Substitutions in a nanobody designed against CutA

The target was the divalent-cation tolerance protein CutA from Micrococcaceae.

Target sequence: MTQTPDAEPAPQSPRHVTVQTTADSSEAAEKLASAVVDAQLAACAQVSEIRSFYRWKGDVHHDPEWLVTFKTTASSAPEVQQMLLEQHPYEEPEIIVQPIISGSPGYLDWVSENSRGTGS

Starting nanobody, numbered sequentially and not by an antibody scheme: EVQLVESGGGLVQPGGSLRLSCAASGFLIFRSRMSWVRQAPGKGLEWVATIRALSGSTDYVDSVKGRFTISRDNAKKSLYLQMNSLRAEDTAVYYCAKTRRRFGEFYSRGQGTLVTVSS

Predicted complex (target, then binder):
Amino acid sequence: MTQTPDAEPAPQSPRHVTVQTTADSSEAAEKLASAVVDAQLAACAQVSEIRSFYRWKGDVHHDPEWLVTFKTTASSAPEVQQMLLEQHPYEEPEIIVQPIISGSPGYLDWVSENSRGTGS
Amino acid sequence: EVQLVESGGGLVQPGGSLRLSCAASGFLIFRSRMSWVRQAPGKGLEWVATIRALSGSTDYVDSVKGRFTISRDNAKKSLYLQMNSLRAEDTAVYYCAKTRRRFGEFYSRGQGTLVTVSS
């Protein structure tokens, strides 16, 4: 075979992702946010106050929590997840990675430039 | 700020019972590994019992298995240790602790409550 048929490339995996976690105080959330951004593993972290509702032993409970959303790259996300696991005050923290399907090009370039880690 | 306040200690005869309580504030007890640890006079800290986040699975030091029960009430933000069939060697200051996965490490602990088991 000298040439393949005209196959279209497979869709690319997202280059940019968010990583989300929650914490039970604003101080804890800000500490996680600072640690990840200071390590240059995410370009920014956004902290939001939320109300969490969950079922436990037959009852619905609710508590205030703080959501932290990191903007980073798919390549840095594993290190963000590892740092969150190591530093999180919860025993079983919520750590979720979500694709960024699209975004402002200048913003996404900035995310890439600031999500490279220090390597140390 | 994380605060843990123990209560319920006192003087009890061997074979008796006490229920220790720990009021927690500044964090979600449901999301935390919580433990009771104790310190007998002149001794180091000894881990007594742990209750895990979410599922609430429990584990105990062998010397208290079958006699002590750790529990929590998420709505009341409280941790408990029911101590039955108490023995003189259970005499100690008991601490409620928010603990790390690794043995012997704490995020926080309270001031302690004294349990004295004596005739």

Every structure and outcome here reflects a computational model's picture of the interface, and none was measured in a laboratory.

Step 1. The substitution p.Gly56Asp placed an acidic side chain in the binder's CDR2 loop, where glycine had made no consistent contact with the target. The variant ranked about level with the starting design, which remained the parent sequence. The new aspartate lay against target Trp56 and Lys57 and formed a salt bridge with the lysine, while binder Arg31 gained a hydrogen bond to the backbone of target Glu92. The cost of stripping water from the charges may have offset these gains.

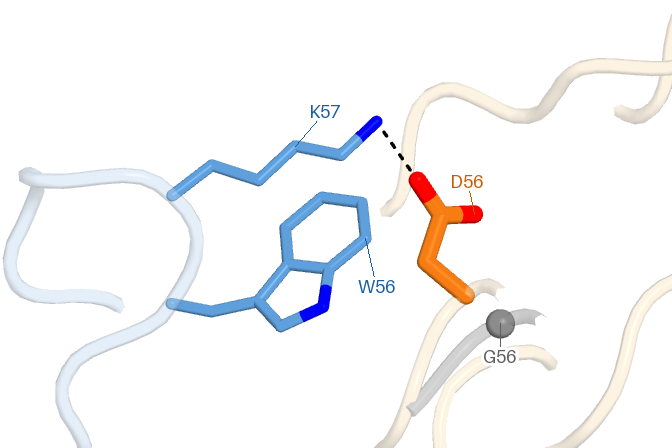
The p.Gly56Asp site with target Trp56 and Lys57, showing the old side chain in gray, the new one in orange and target residues in blue. In every panel, a dashed line is a polar contact in that particular model; the text counts only contacts that most of the models share.

Step 2. In CDR2, p.Arg52Ser replaced an arginine that had rested against target Glu91 and formed a salt bridge with it. Predicted affinity decreased, and the arginine was kept. The model could not place the variant reliably, so its contacts were unknown. Serine is short and uncharged, and probably could not replace the pairing with the glutamate.

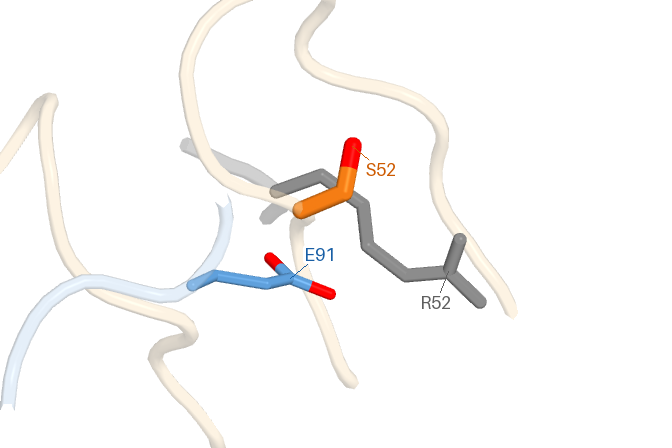
The substitution p.Arg52Ser, shown with target Glu91.

Step 3. The substitution p.Leu54Lys altered a CDR2 leucine that had touched target Glu92 and shared a backbone hydrogen bond with target Trp56. The ranking hardly moved, and the parent sequence stood. The binder shifted on the target, with its Lys54 still touching target Glu92 but making backbone hydrogen bonds to target Lys57 and Glu91. New contacts formed with target Asp24, Tyr54 and His61, while some packing against target Glu65 and Glu91 disappeared, apparently an even trade.

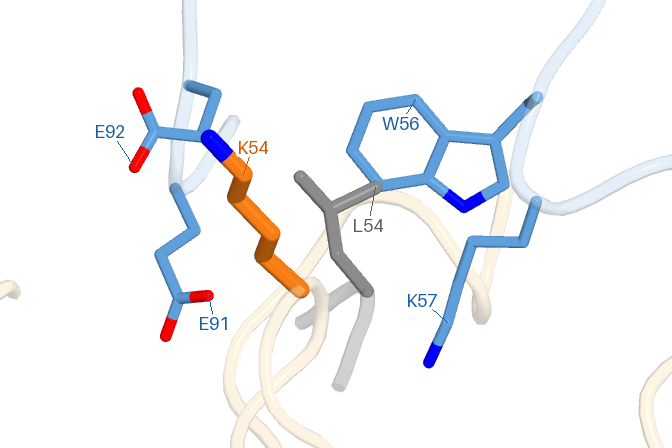
The substitution p.Leu54Lys, with the old binder laid onto the new pose beside target Trp56, Lys57, Glu91 and Glu92.

Step 4. This step combined p.Ser32Tyr in CDR1 with p.Gly56Asp in CDR2. The serine had only grazed target Glu91, and the glycine had lacked a regular partner. Predicted affinity increased, and the double variant became the parent sequence. Binder Tyr32 hydrogen-bonded to target Asp24 and nestled against target Asp24, Pro89 and Tyr90, while the aspartate repeated its contacts from step 1. The binder's framework residue Asn74 gained hydrogen bonds to target Tyr54 and His61, although binder Phe30 lost contact with target Trp56 and binder Tyr107 lost its hydrogen bond to the backbone of target His88. Since the aspartate alone had been neutral, the tyrosine likely made the difference, perhaps with its help. A ring bearing a hydroxyl suits a patch where proline and tyrosine adjoin a carboxylate.

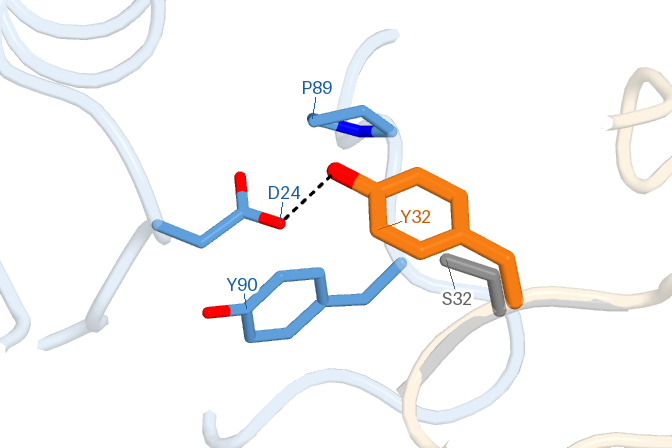
The substitution p.Ser32Tyr among target Asp24, Pro89 and Tyr90.

Step 5. In CDR3, p.Arg102Lys exchanged one basic residue for another at a position that had brushed target Leu85 and Glu86. By the model, the variant was about as likely to bind as the parent sequence, and it was not adopted. The lysine found no lasting partner, suggesting that the position contributed little here. Elsewhere, binder Phe30 regained contact with target Trp56, and binder Arg101 hydrogen-bonded to the backbone of target Tyr90.

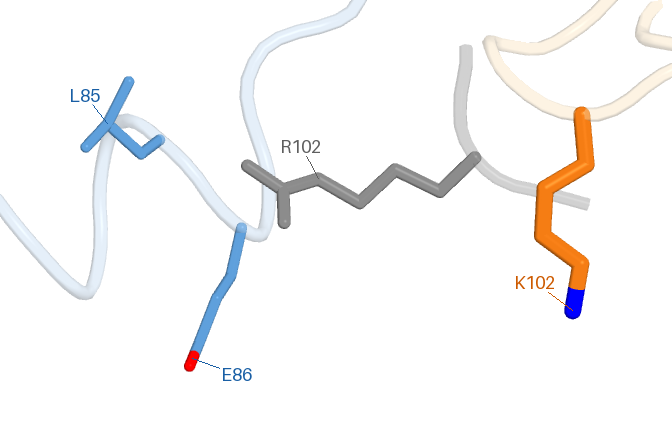
The p.Arg102Lys site with target Leu85 and Glu86.

Step 6. The substitution p.Ala53Arg enlarged a CDR2 residue that had sat against target Glu91 and made a backbone hydrogen bond to it. Predicted affinity was essentially unchanged, so alanine stayed. The arginine kept those contacts but formed no salt bridge, and binder Leu54 and Asp56 lost contacts with target Trp56. A backbone bond needs no particular side chain, which may explain the tolerance.

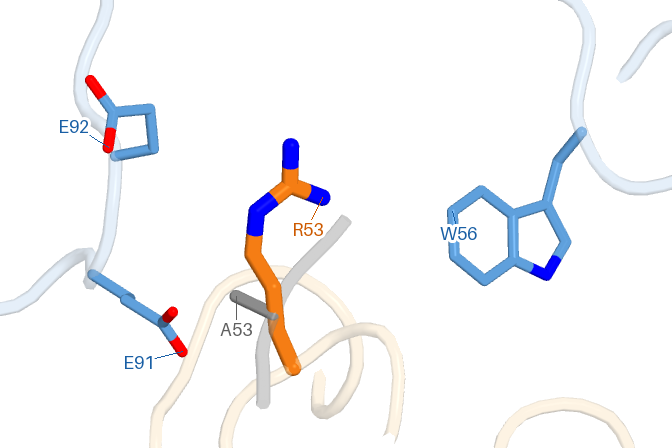
The substitution p.Ala53Arg beside target Trp56, Glu91 and Glu92.

Step 7. In CDR1, p.Leu28His replaced a leucine that had lain against target Asp24, Asp63 and Glu65, with a backbone hydrogen bond to the first of these. The variant ranked worse and was dropped. No dependable binding arrangement emerged. Although the surrounding target residues were acidic, leucine's branched, nonpolar shape may have fitted among them better than a flat, polar ring.

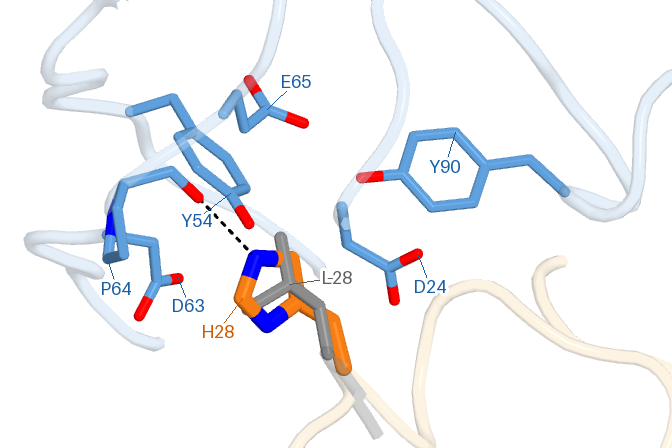
The substitution p.Leu28His with target Asp24, Tyr54, Asp63, Pro64, Glu65 and Tyr90.

Step 8. The substitution p.Arg31Tyr changed a CDR1 arginine that had formed a salt bridge with target Glu65, leaned on target Tyr90 and made a backbone-to-backbone hydrogen bond with target Glu91. The result ranked alongside the parent sequence, which was retained. Tyrosine preserved the backbone bond and touched target Glu65 and Tyr90, while hydrogen bonds were lost at binder Leu54 and Asn74 and gained at binder Asp56. Aromatic packing may have compensated for the missing salt bridge.

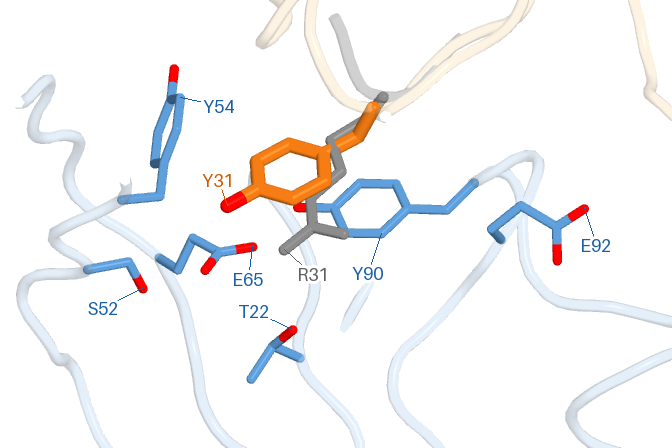
The p.Arg31Tyr site with target Thr22, Ser52, Tyr54, Glu65, Tyr90 and Glu92.

Step 9. With p.Arg31Trp, a larger ring replaced the same arginine, the partner of target Glu65, Tyr90 and Glu91. Predicted affinity held steady, and arginine remained. Tryptophan contacted target Tyr54, Glu65 and Tyr90 and kept the backbone bond to target Glu91. Together with step 8, this suggested that the charge at binder position 31 was dispensable when packing and the backbone bond survived.

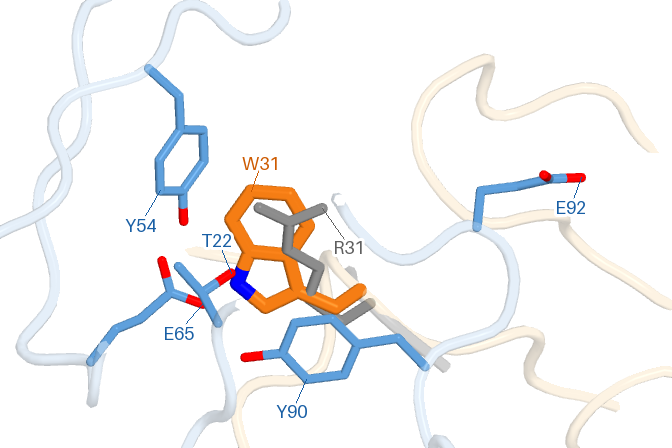
The substitution p.Arg31Trp among target Thr22, Tyr54, Glu65, Tyr90 and Glu92.

Step 10. The substitution p.Arg102Asp reversed the charge of the CDR3 residue that had skimmed target Leu85 and Glu86. The model rated binding about equally likely, and the parent sequence was unchanged. Aspartate made no persistent contact, though binder Tyr107 settled against target Pro89. Such indifference to charge pointed to a side chain facing mostly solvent.

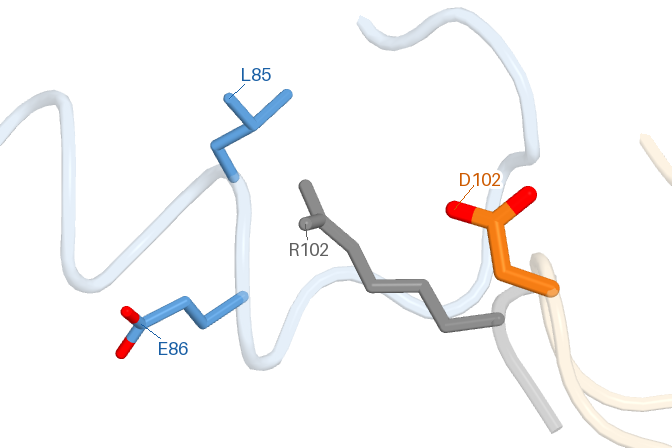
The substitution p.Arg102Asp, shown with target Leu85 and Glu86.

Step 11. In CDR1, p.Arg33Tyr replaced an arginine that had pressed against target Glu91 in a salt bridge. Predicted affinity decreased sharply, and the variant was discarded. The model gave no trustworthy placement from which to read new contacts. Lost charge, an ill-fitting ring or both could have been responsible. Read with step 2, the result suggested that target Glu91 favored arginine partners at both binder positions 33 and 52.

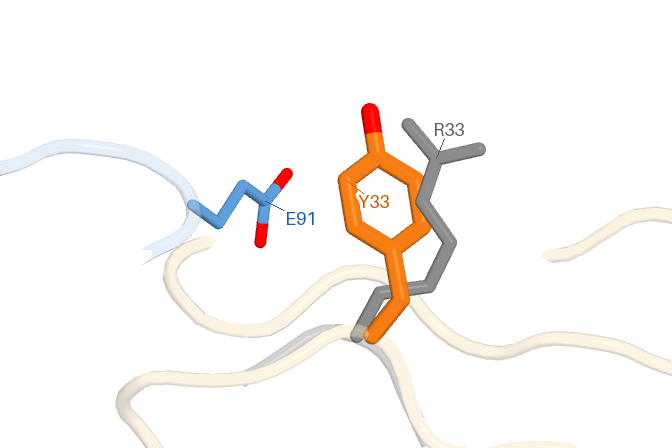
The p.Arg33Tyr site with target Glu91.

Step 12. The substitution p.Leu54Trp added bulk in CDR2, where leucine had contacted target Glu92 and made a backbone hydrogen bond to target Trp56. The variant ranked about the same and was not carried forward. Tryptophan kept these interactions and also reached target Tyr54, as did binder Arg31. However, binder Asn74 lost contacts with target Tyr54 and Trp56, and binder Lys77 lost its salt bridge to target Asp63, so losses in the framework may have cancelled gains in the loops.

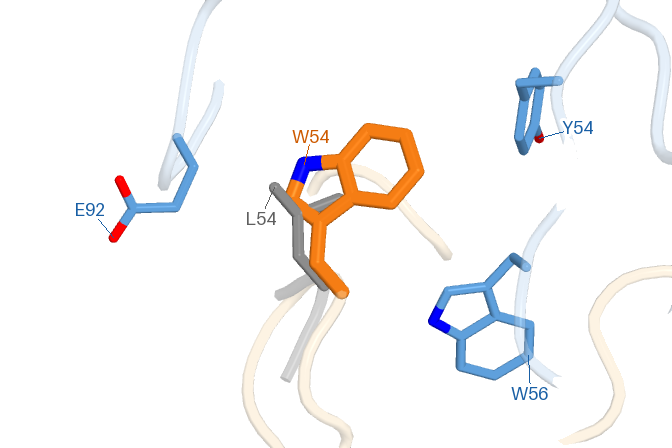
The substitution p.Leu54Trp beside target Tyr54, Trp56 and Glu92.

Step 13. Three substitutions came together: p.Arg31Trp, p.Tyr32Arg and p.Arg102Glu. Binder Arg31 had engaged target Glu65, Tyr90 and Glu91, binder Tyr32 had covered target Asp24, Pro89 and Tyr90, and binder Arg102 had just reached target Leu85 and Glu86. By the model, the combination was less likely to bind, and it was set aside. Binder Arg32 formed a salt bridge with target Asp24 and touched Pro89, but not Tyr90. Binder Trp31 lay against target Tyr54 and Tyr90, binder Glu102 had no regular partner, and CDR2 lost contacts with target Trp56 and Lys57. Steps 9 and 10 made the loss of binder Tyr32 the leading suspect, although no variant isolated it.

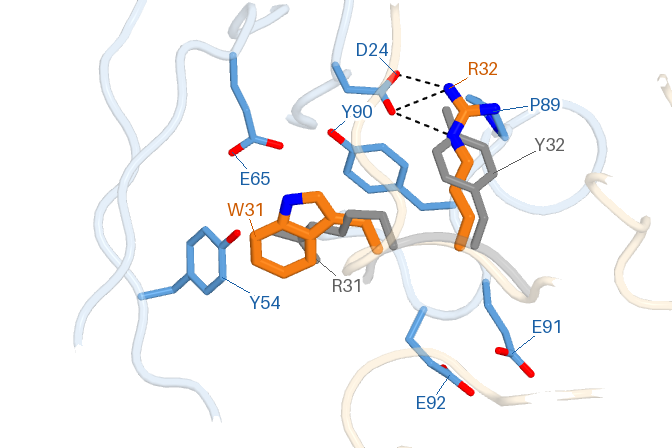
The substitutions p.Arg31Trp and p.Tyr32Arg with target Asp24, Tyr54, Glu65, Pro89, Tyr90, Glu91 and Glu92.

Step 14. In CDR3, p.Arg102Ile put a hydrophobic residue where arginine had made glancing contact with target Leu85 and Glu86. No appreciable change in predicted affinity followed, and the parent sequence stood. Isoleucine did not engage the target consistently. Basic, acidic and nonpolar replacements had now behaved alike, as expected of a peripheral position.

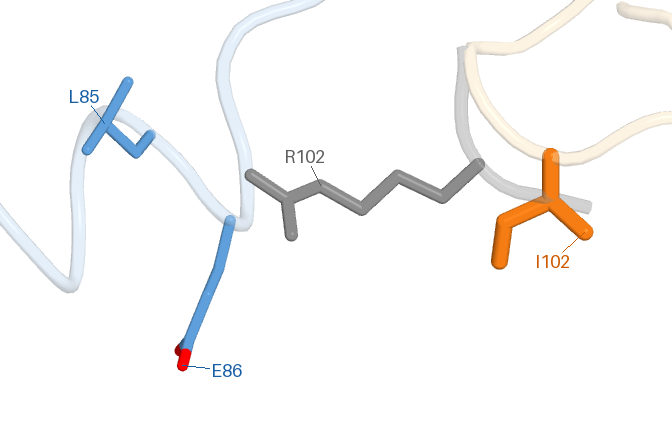
The p.Arg102Ile site with target Leu85 and Glu86.

Step 15. The substitution p.Leu54Ile swapped the CDR2 leucine, which had touched target Glu92 and made a backbone hydrogen bond to target Trp56, for its isomer. The variant ranked better and became the parent sequence. Isoleucine made the same contacts, and binder Phe30 regained its contact with target Trp56. That contact had also returned in neutral variants, so the contacts did not explain the gain. Unlike leucine, lysine and tryptophan, isoleucine branches next to the backbone, which might have steadied the loop.

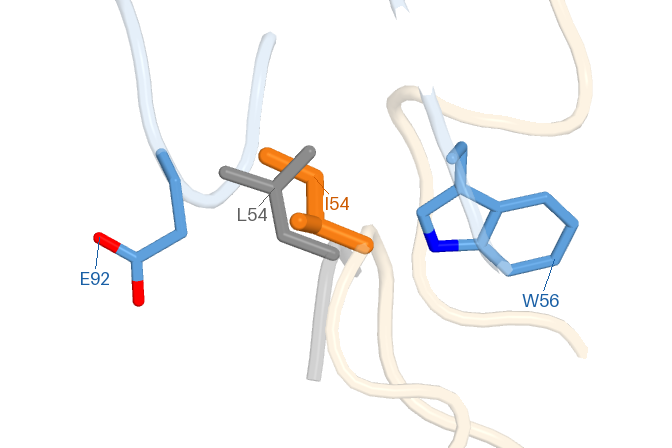
The substitution p.Leu54Ile beside target Trp56 and Glu92.

Step 16. This step joined p.Phe30Leu in CDR1 with p.Arg102Lys and p.Tyr107Asp in CDR3. The phenylalanine had rested on target Tyr54 and Trp56, the arginine by now had no stable contact, and the tyrosine had only grazed target Pro89. The model judged the variant more likely to bind, and all three substitutions entered the parent sequence. Binder Leu30 met the same aromatic residues, neither new CDR3 residue held on to the target, and binder Ile54 lost contact with target Glu92. The contacts offered no clear reason for the improvement, and no single substitution could be credited, though p.Arg102Lys alone had earlier been neutral.

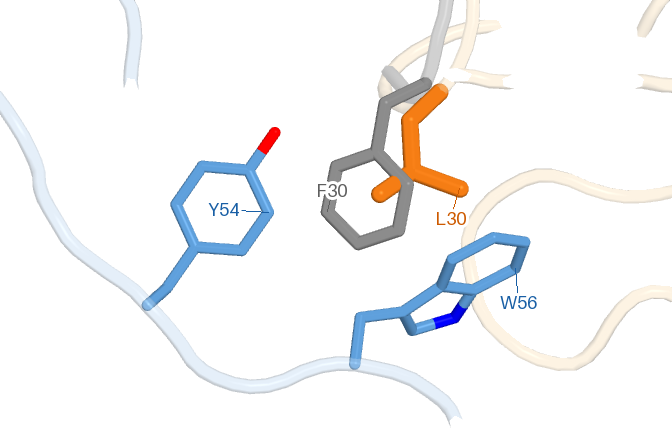
The substitution p.Phe30Leu, shown with target Tyr54 and Trp56.

Step 17. In CDR2, p.Asp56Asn replaced the aspartate that had lain against target Trp56 and Lys57 and formed a salt bridge with the latter. Predicted affinity decreased, so aspartate was retained. Asparagine still touched target Trp56 but no longer engaged Lys57. Because the two side chains are similar in shape, the lost charge was the likely cause. Yet aspartate had been no better than glycine in step 1, so either its value depended on the later substitutions or asparagine carried a cost that glycine did not.

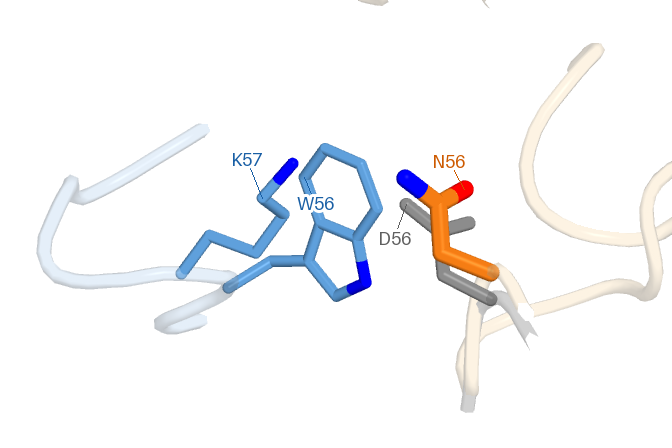
The p.Asp56Asn site with target Trp56 and Lys57.

Step 18. The substitution p.Arg101Gly removed the side chain of a CDR3 residue that, in this parent sequence, had touched target Glu91 and hydrogen-bonded to the backbone of target Leu85. Predicted affinity increased, and glycine was carried forward. Its backbone formed a hydrogen bond with that of target Pro89, and neighboring binder Arg100 came to rest on the same proline. Glycine's small size and flexibility probably let the loop approach this part of the target more closely.

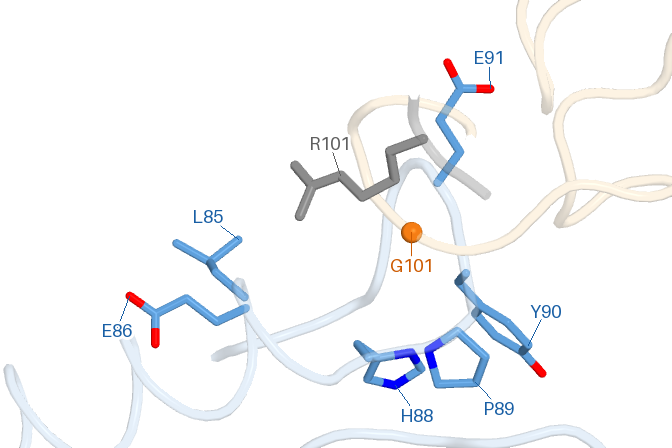
The substitution p.Arg101Gly with target Leu85, Glu86, His88, Pro89, Tyr90 and Glu91.

Step 19. Adjacent CDR1 residues changed together in p.Arg31Phe and p.Tyr32Trp. The arginine had engaged target Glu65, Tyr90 and Glu91, and the tyrosine had fitted against target Asp24, Pro89 and Tyr90. The pair ranked far worse and was rejected. Binder Phe31 kept the backbone bond to target Glu91 and touched target Tyr54 and Tyr90, but not Glu65. Binder Trp32 hydrogen-bonded to target Asp24, with packing confined to Pro89 and Tyr90. These modest differences did not readily explain so large a drop. Other aromatics had been tolerated at binder position 31, so tryptophan's bulk at 32 was a plausible cause. However, position 31 lost contact with target Glu65 both here and in step 13, and neither substitution was tested alone.

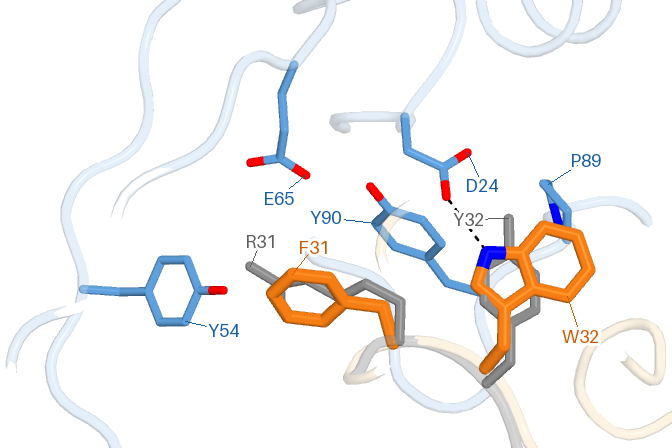
The substitutions p.Tyr32Trp and p.Arg31Phe among target Asp24, Tyr54, Glu65, Pro89 and Tyr90.

The best design overall came from step 18 and carried p.Phe30Leu, p.Ser32Tyr, p.Leu54Ile, p.Gly56Asp, p.Arg101Gly, p.Arg102Lys and p.Tyr107Asp. It ranked far better than the starting nanobody, and its interface was predicted with confidence.

Final sequence: EVQLVESGGGLVQPGGSLRLSCAASGFLILRYRMSWVRQAPGKGLEWVATIRAISDSTDYVDSVKGRFTISRDNAKKSLYLQMNSLRAEDTAVYYCAKTRGKFGEFDSRGQGTLVTVSS

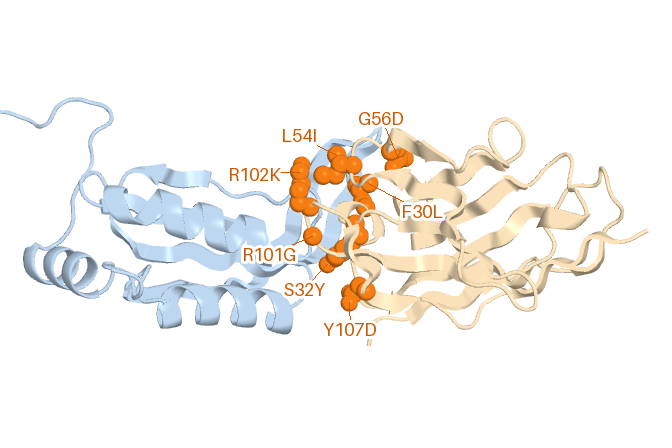
The whole final complex, with the target in pale blue, the binder in pale orange and the side chains that differ from the start as orange spheres.

The predictions favored a binder whose CDR1 and CDR2 gathered around target Glu91, with arginines at binder positions 33 and 52 supplying salt bridges and positions 31 and 53 supplying backbone hydrogen bonds. They also favored binder Leu28 against target Asp24, Asp63 and Glu65, and binder Tyr32 across target Asp24, Pro89 and Tyr90. Facing target Tyr54, Trp56 and Lys57, the preferred binder had a hydrophobic residue at 30, isoleucine at 54 and aspartate at 56. Its framework took part too, with binder Asn74 hydrogen-bonded to target Tyr54 and His61, and binder Lys77 paired with target Asp63. In CDR3, glycine at 101 was favored beside target Pro89. Binder position 102 accepted varied chemistry, although its lysine did pair with target Glu92 in the final model.

The predictions weighed against the uncharged replacements tried at binder positions 33 and 52, histidine at 28, asparagine at 56, and both combinations that replaced binder Arg31 and Tyr32 together. Extra positive charge at binder position 53 or 54 brought no predicted benefit. This acidic site appeared to favor well-placed charges and closely fitting side chains over simply adding charge or bulk.